Q: What chemical problem does this site on the DUF4087 domain-containing protein, from Alphaproteobacteria, pose for a nanobody?

A: It mixes exposed aromatic and aliphatic groups with polar loops and acidic side chains, so a binder must cover greasy surface without stranding hydrogen-bonding partners. All structures and binding changes here are computer predictions, not laboratory measurements.

Q: These are the sequences, each numbered consecutively, without antibody numbering.

Target: MKGALLAMAVGLLAATSAGAAENRCGWYVNPTPGNWYLTDRDGDWWMRSQGGMEAEGFDNAPAFDEKQYVKLQPNGYGYGCACLSVDTDAANGNITRIYSGKILPLSRCRNDKALKKPE

Starting nanobody: QVQLQESGGGLVQPGGSLRLSCAASGSISSIKFMGWYRQAPGKQREQVATILSSGSTQYADSVKGRFTISRDNAKNTVYLQMNSLKPEDTAVYYCNALILLDSGPMEFSWGQGTQVTVSS

In silico complex, binder last:
Amino acid sequence: MKGALLAMAVGLLAATSAGAAENRCGWYVNPTPGNWYLTDRDGDWWMRSQGGMEAEGFDNAPAFDEKQYVKLQPNGYGYGCACLSVDTDAANGNITRIYSGKILPLSRCRNDKALKKPE
Amino acid sequence: QVQLQESGGGLVQPGGSLRLSCAASGSISSIKFMGWYRQAPGKQREQVATILSSGSTQYADSVKGRFTISRDNAKNTVYLQMNSLKPEDTAVYYCNALILLDSGPMEFSWGQGTQVTVSS
């Protein structure tokens, strides 16, 4: 199932191994309360949606670093750059489980030619 | 600078359908995130549906299977098809969007709202 639905997302699958964890790096976005997603070279990956899905282990997602963060609203919603260790459901564009994550300097995403900038 | 304009609200009987539209205007490169929210009298505003630039969607559990969000990138417009409407869907519906401007910065904007009334 996982690989069969790659055609829907248009993109590279992360290299898979026994154990299934994937390292995905990109724009780590919290635009409004309860909505979290990662935009990487393969597309958008939902982590949590208000009133709906939430990845297992969402509390393992990294807190933003104020020095590596772009605010979109006065009350603090915005985005940064991150790498996350995750499981995914490519058919639905979801992160199903978050093992860990790390905030990166914004320049890592800004300089990544495979990413569309959110700015 | 960017303006969001909702339309398509109105009065409908239970079991009926409505289609809401939210058109974004301005110097827009793309809409990165679009959300539909609703607020009933005396209630907190709640999220209904979201769609990303990829077409990836999420729905509140209360509307899943009845509502469908979609987008037309050429028109900078997102839609909410609401089927099997119930009286509890009565609310003012708002859109919001995270928008990438042609100039490069992102802007978050809200619409003015459109009333949906489901009344028997």
């Amino acid at each position: 199932m996982k690989g069969a639905l790659l055609a829907m997302a248009v993109g590279l699958l992360a290299a898979t191994s026994a154990g299934a964890a994937e390292n995905r790096c990109g724009w780590y976005v919290n635009p409004t309360p309860g909505n979290w997603y990662l935009t990487d070279r393969d597309g958008d990956w939902w982590m949590r949606s208000q009133g709906g899905m939430e990845a297992e282990g969402f509390d393992n997602a990294p807190a933003f670093d104020e020095k590596q963060y772009v605010k979109l609203q006065p009350n603090g919603y915005g985005y940064g750059c991150a790498c996350l260790s995750v499981d995914t459901d490519a058919a639905n564009g979801n992160i199903t489980r978050i093992y860990s994550g790390k905030i990166l300097p914004l320049s890592r995403c800004r300089n990544d030619k495979a990413l569309k900038k959110p700015e | 600078q960017v303006q969001l304009q909702e339309s398509g609200g109105g009065l409908v009987q239970p079991g009926g359908s409505l289609r809401l539209s939210c058109a974004a205007s301005g110097s827009i490169s793309s809409i990165k995130f679009m959300g539909w929210y609703r607020q009933a009298p005396g209630k907190q505003r709640e999220q209904v549906a979201t769609i990303l630039s990829s077409g990836s969607t999420q729905y509140a559990d209360s509307v899943k299977g009845r509502f469908t969000i979609s987008r037309d990138n050429a028109k900078n417009t997102v839609y909410l098809q609401m089927n099997s409407l119930k009286p509890e869907d009565t609310a003012v519906y708002y859109c919001n969007a995270l928008i990438l401007l042609d100039s490069g910065p992102m802007e978050f904007s809200w619409g003015q709202g459109t009333q949906v009334t489901v009344s028997s």

The best design so far is the template for each mutant. What does Y59H do in the binder's CDR2, where tyrosine only grazes target G51 and G52?

A: Predicted affinity increases, and this becomes the template. Histidine just brushes target G52, and some contacts elsewhere disappear, so the contacts don't explain the gain.

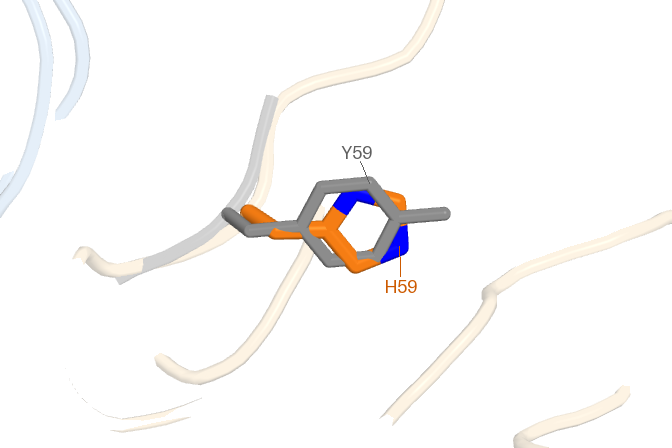
Y59H, with no target residue near enough to draw; close-ups show old side chains gray, new ones orange and target residues blue. These views use one predicted model apiece and draw its polar contacts as dashes; the text follows the consensus of the predictions, so the two can differ.

Q: Binder S56, also in CDR2, hydrogen-bonds to target W46. What about S56H?

A: Predicted affinity decreases, so serine stays. Histidine bonds to the target's D44 backbone and rests against its G93, which apparently fails to replace the bond to the tryptophan.

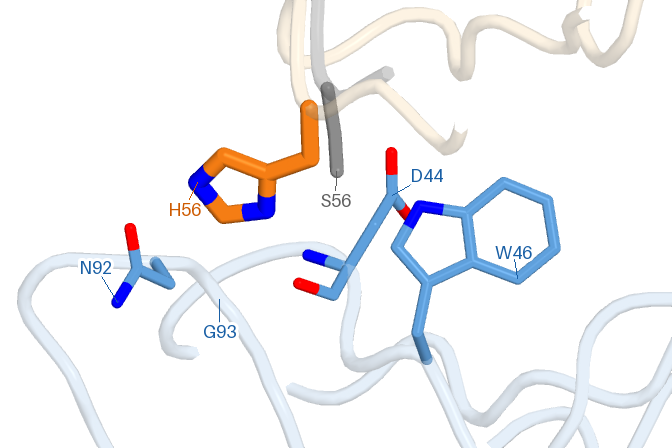
S56H beside target D44, W46, N92 and G93.

Q: And N96Q, in CDR3, where asparagine has no consistent target contact?

A: Predicted affinity is about the same, and the template stands. The longer amide only skims target T32, probably too lightly to matter.

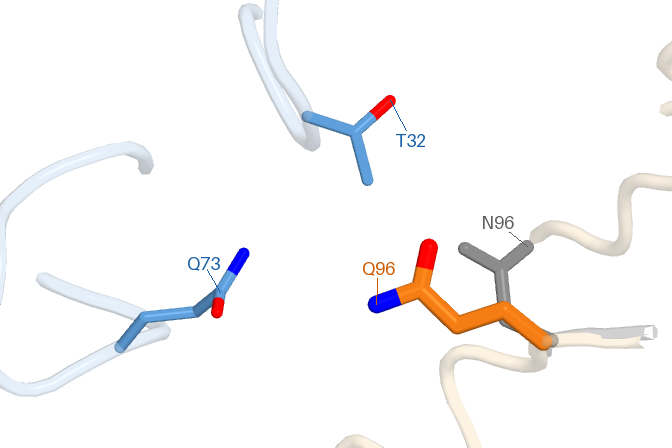
N96Q with target T32 and Q73.

Q: In CDR1, binder F33 lies against target P31 and N35. What happens with F33G?

A: Predicted affinity decreases sharply, and no reliable bound arrangement emerges. Removing the side chain probably leaves a hollow and loosens the loop.

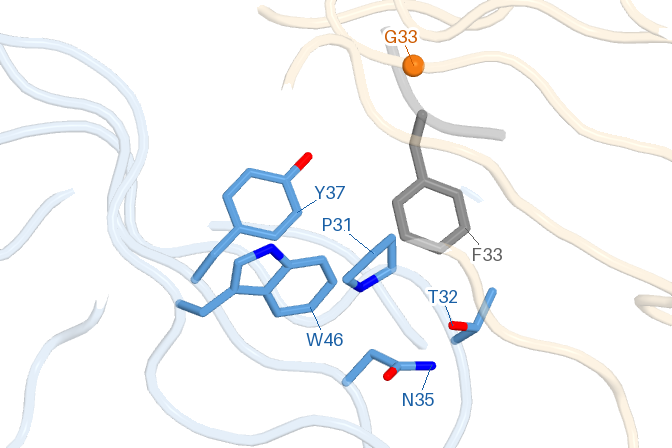
F33G with target P31, T32, N35, Y37 and W46.

Q: F33W/S54N changes that ring along with a CDR2 serine that hydrogen-bonds to target D44. How does it fare?

A: There is a large decrease in predicted affinity. Tryptophan meets target P31, T32 and W46, while asparagine hardly reaches D44. Crowding or the lost bond could be responsible; this mutant cannot separate them.

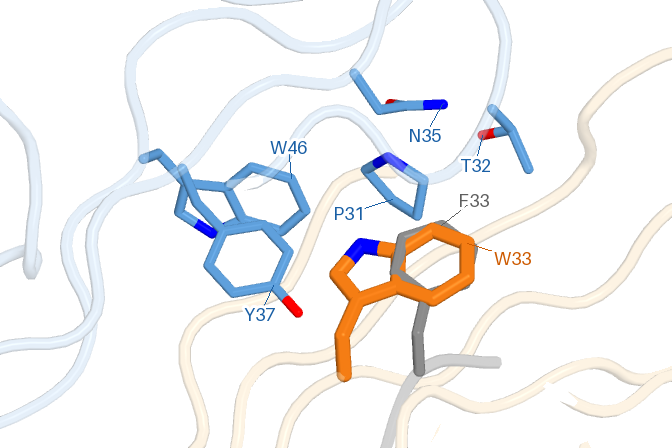
The F33W mutation of this pair, with target P31, T32, N35, Y37 and W46.

Q: What about S54K alone, replacing the hydroxyl bonded to target D44?

A: Predicted affinity decreases greatly. Despite its opposite charge, lysine makes only glancing contact with the aspartate. A short, well-placed donor seems to matter more than charge.

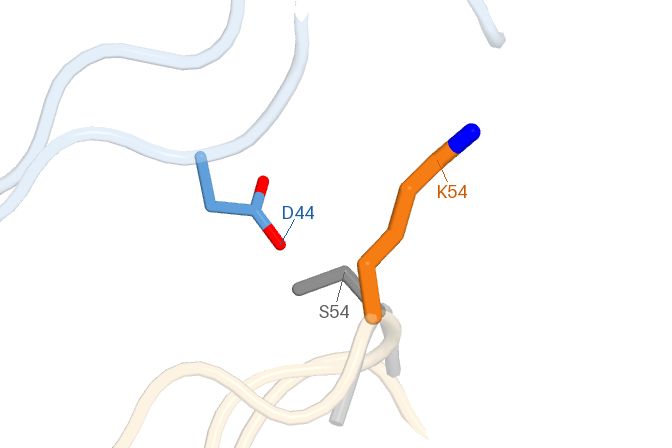
S54K beside target D44.

Q: How does F33M affect the binder's contact with target P31 and N35?

A: Predicted affinity increases, giving a new template. Methionine keeps both partners, and its flexible chain may fit them more comfortably than a rigid ring.

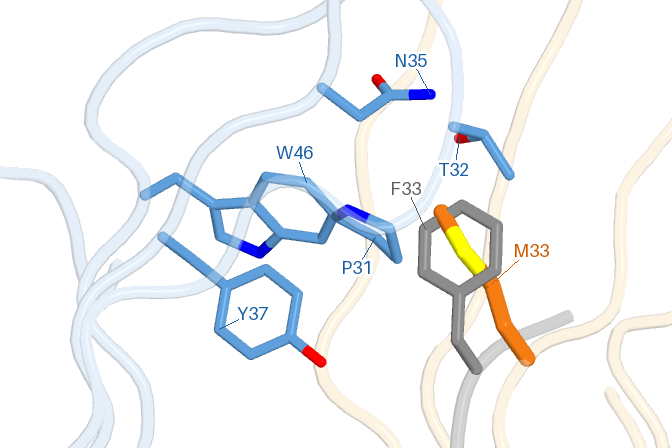
F33M with target P31, T32, N35, Y37 and W46.

Q: In CDR3, binder M106 touches target L72 and E119, and binder F108 touches target T32 and Q73. What does M106Y/F108N do?

A: The pair increases predicted affinity and is carried forward. Tyrosine keeps methionine's partners, asparagine hydrogen-bonds to target Q73, and binder K32 now meets target L72. A ring on leucine and an amide beside glutamine both make chemical sense, but neither can be credited alone.

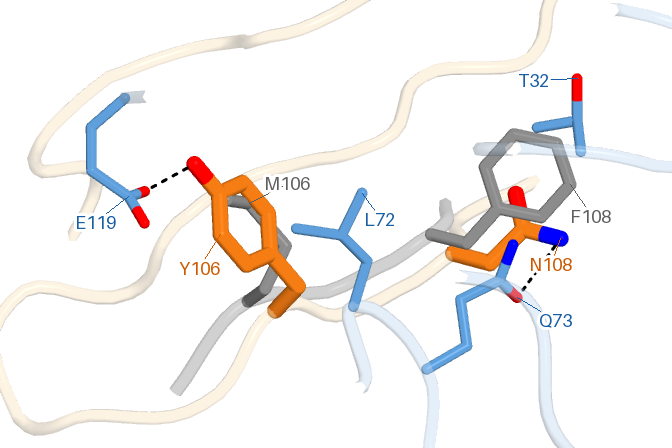
M106Y/F108N with target T32, L72, Q73 and E119.

Q: Binder Q58, in CDR2, rests on target W46 and S49 and hydrogen-bonds to S49 and N94. And Q58N?

A: Predicted affinity decreases steeply. Asparagine still touches target W46 and S49, but the hydrogen bonds vanish, as do others made by binder Q47 and N108. One carbon shorter, it probably cannot reach.

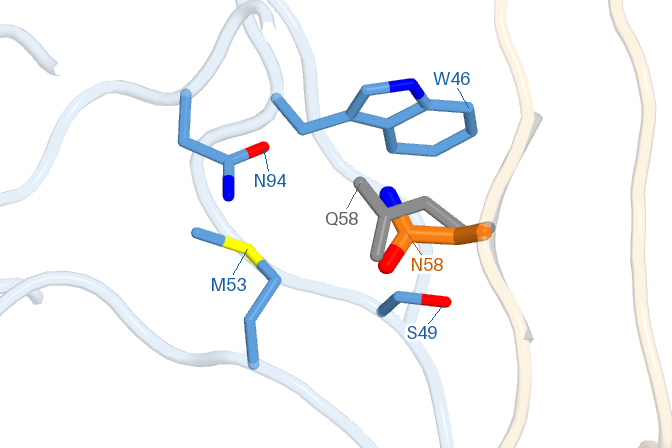
Q58N with target W46, S49, M53 and N94.

Q: What of L98Y, where the CDR3 leucine sits against target Q73?

A: A large decrease in predicted affinity follows. Tyrosine contacts target P31 and L72 instead, while binder K32 loses L72 and binder N108 loses its bond to Q73. The ring may displace its neighbours.

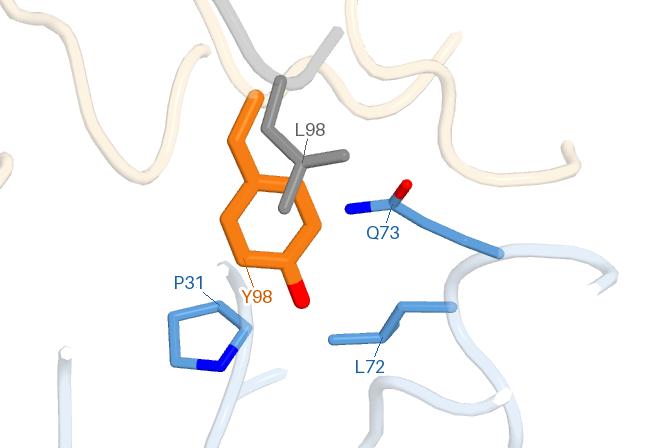
L98Y with target P31, L72 and Q73.

Q: In CDR2, binder L52 nestles against target Y37, D44 and W46, and binder S56 bonds to that tryptophan. What happens with L52Q/S56V?

A: Predicted affinity decreases markedly, and the nanobody docks differently. Glutamine makes only faint contacts, and valine lies against target N92. Losing either the greasy contact or the hydroxyl could explain it.

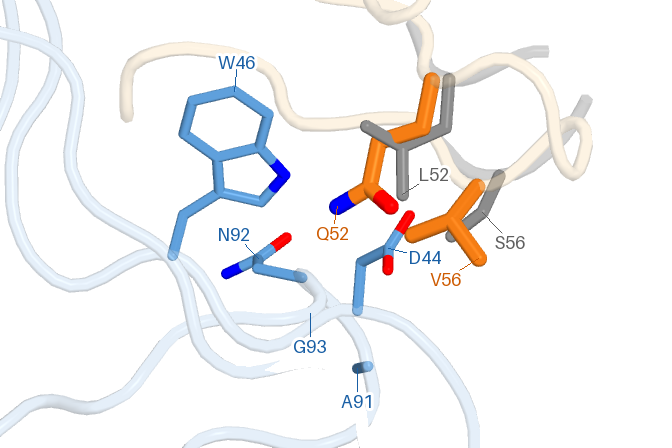
L52Q/S56V with target D44, W46, A91, N92 and G93, the old binder overlaid on the new pose.

Q: And S54D, at the binder serine bonded to target D44?

A: Predicted affinity decreases drastically, with no dependable placement of the nanobody. Aspartate cannot normally donate that hydrogen bond, and the facing negative charges likely repel.

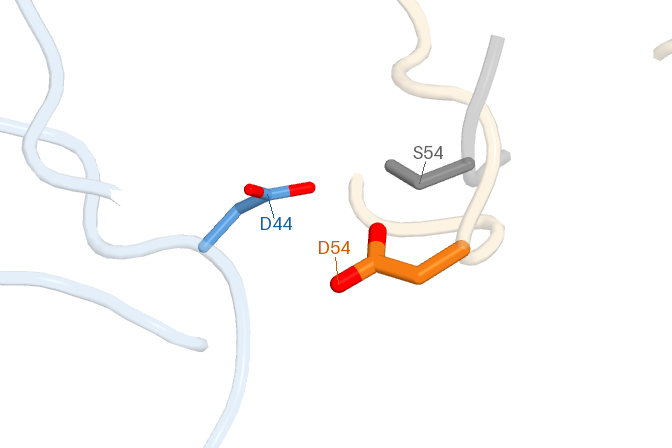
S54D beside target D44.

Q: What does Q58K do, given glutamine's contact with target W46 and bonds to target S49 and N94?

A: Predicted affinity is essentially unchanged, so glutamine stays. Lysine lies along target W46, S49 and M53 and bonds to N94 and the N92 backbone. Unlike asparagine, it seems long enough to reach polar partners.

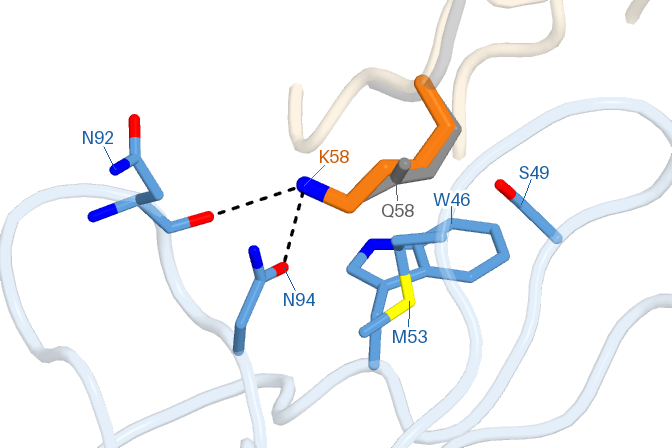
Q58K with target W46, S49, M53, N92 and N94.

Q: What about S56G, removing the binder side chain that bonds to target W46?

A: The decrease in predicted affinity is large. The binding pose shifts, leaving glycine only lightly against target N92. Every replacement here loses the tryptophan bond, suggesting that it helps position CDR2.

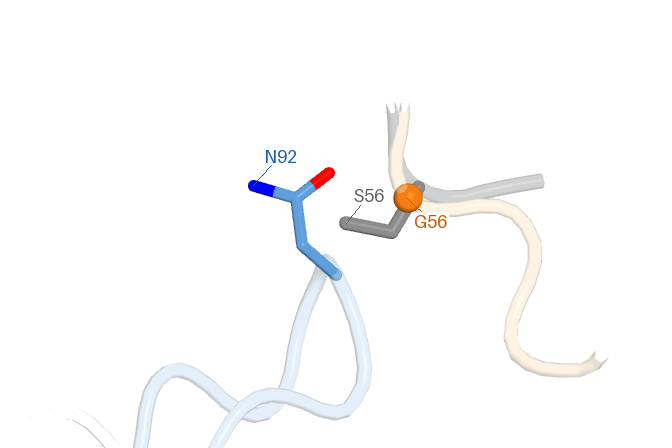
S56G near target N92, the old binder overlaid on the new pose.

Q: Binder Y106 covers target L72 and E119. How does Y106E fare?

A: Predicted affinity decreases substantially. Glutamate scarcely meets target L72, and binder K32 loses that contact too. An acid probably covers leucine poorly and is repelled by target E119.

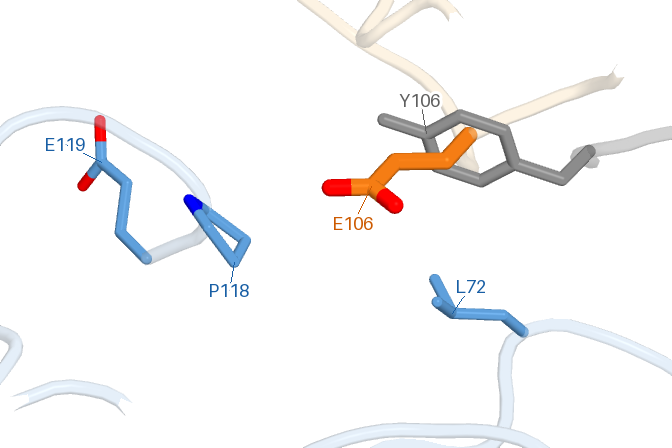
Y106E with target L72, P118 and E119.

Q: In CDR1, binder K32 touches target L72 and hydrogen-bonds to the target's P118 backbone. What does K32M do?

A: Predicted affinity increases, and the mutant becomes the template. Methionine gives up the bond but fits against target L72, P118 and E119. It plausibly covers this patch without the cost of partly burying a charge.

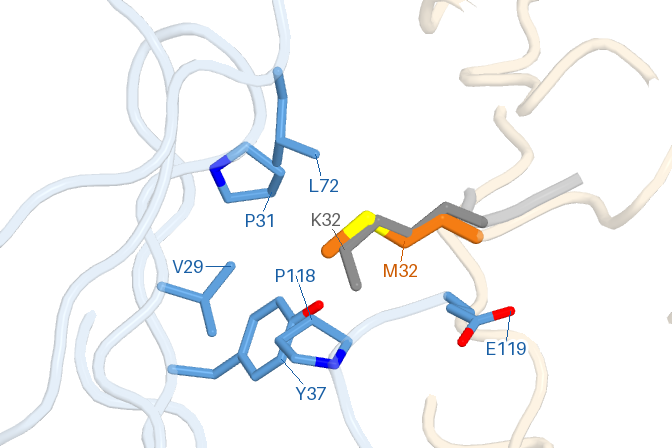
K32M with target V29, P31, Y37, L72, P118 and E119.

Q: Which design is best overall?

A: The one carrying K32M/F33M/Y59H/M106Y/F108N. Its predicted affinity is far above the starting nanobody's, and its interface is modelled with confidence.

Final nanobody: QVQLQESGGGLVQPGGSLRLSCAASGSISSIMMMGWYRQAPGKQREQVATILSSGSTQHADSVKGRFTISRDNAKNTVYLQMNSLKPEDTAVYYCNALILLDSGPYENSWGQGTQVTVSS

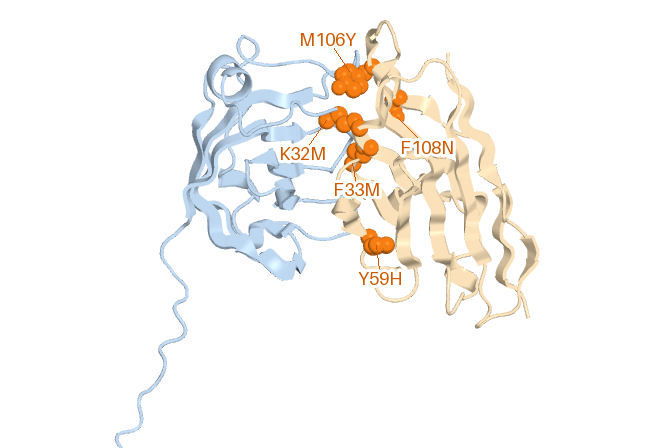
The final complex, target pale blue and binder pale orange, with side chains that differ from the start as orange spheres.

Q: What does this target want from a binder?

A: The predictions favor precise polar contacts in CDR2: serine at binder 54 for target D44, serine at 56 for target W46, and a long donor, glutamine or lysine, at 58 for target N94. Binder L52 covers the target's aromatic patch, though it is never changed alone. Framework Q47 and D61 bond to the target's Q50 and G51 loop, but are untested.

Around target P31, L72 and P118, the predictions favor hydrophobic side chains of fitting size: methionine at binder 32 and 33, leucine at 98, and tyrosine at 106, paired with asparagine at 108 for target Q73. Histidine at binder 59 is favored for unclear reasons.

On the binder, they argue against acids at 54 or 106, lysine at 54, glycine at 33 or 56, bulky rings at 56 or 98, and shortening the side chain at 58.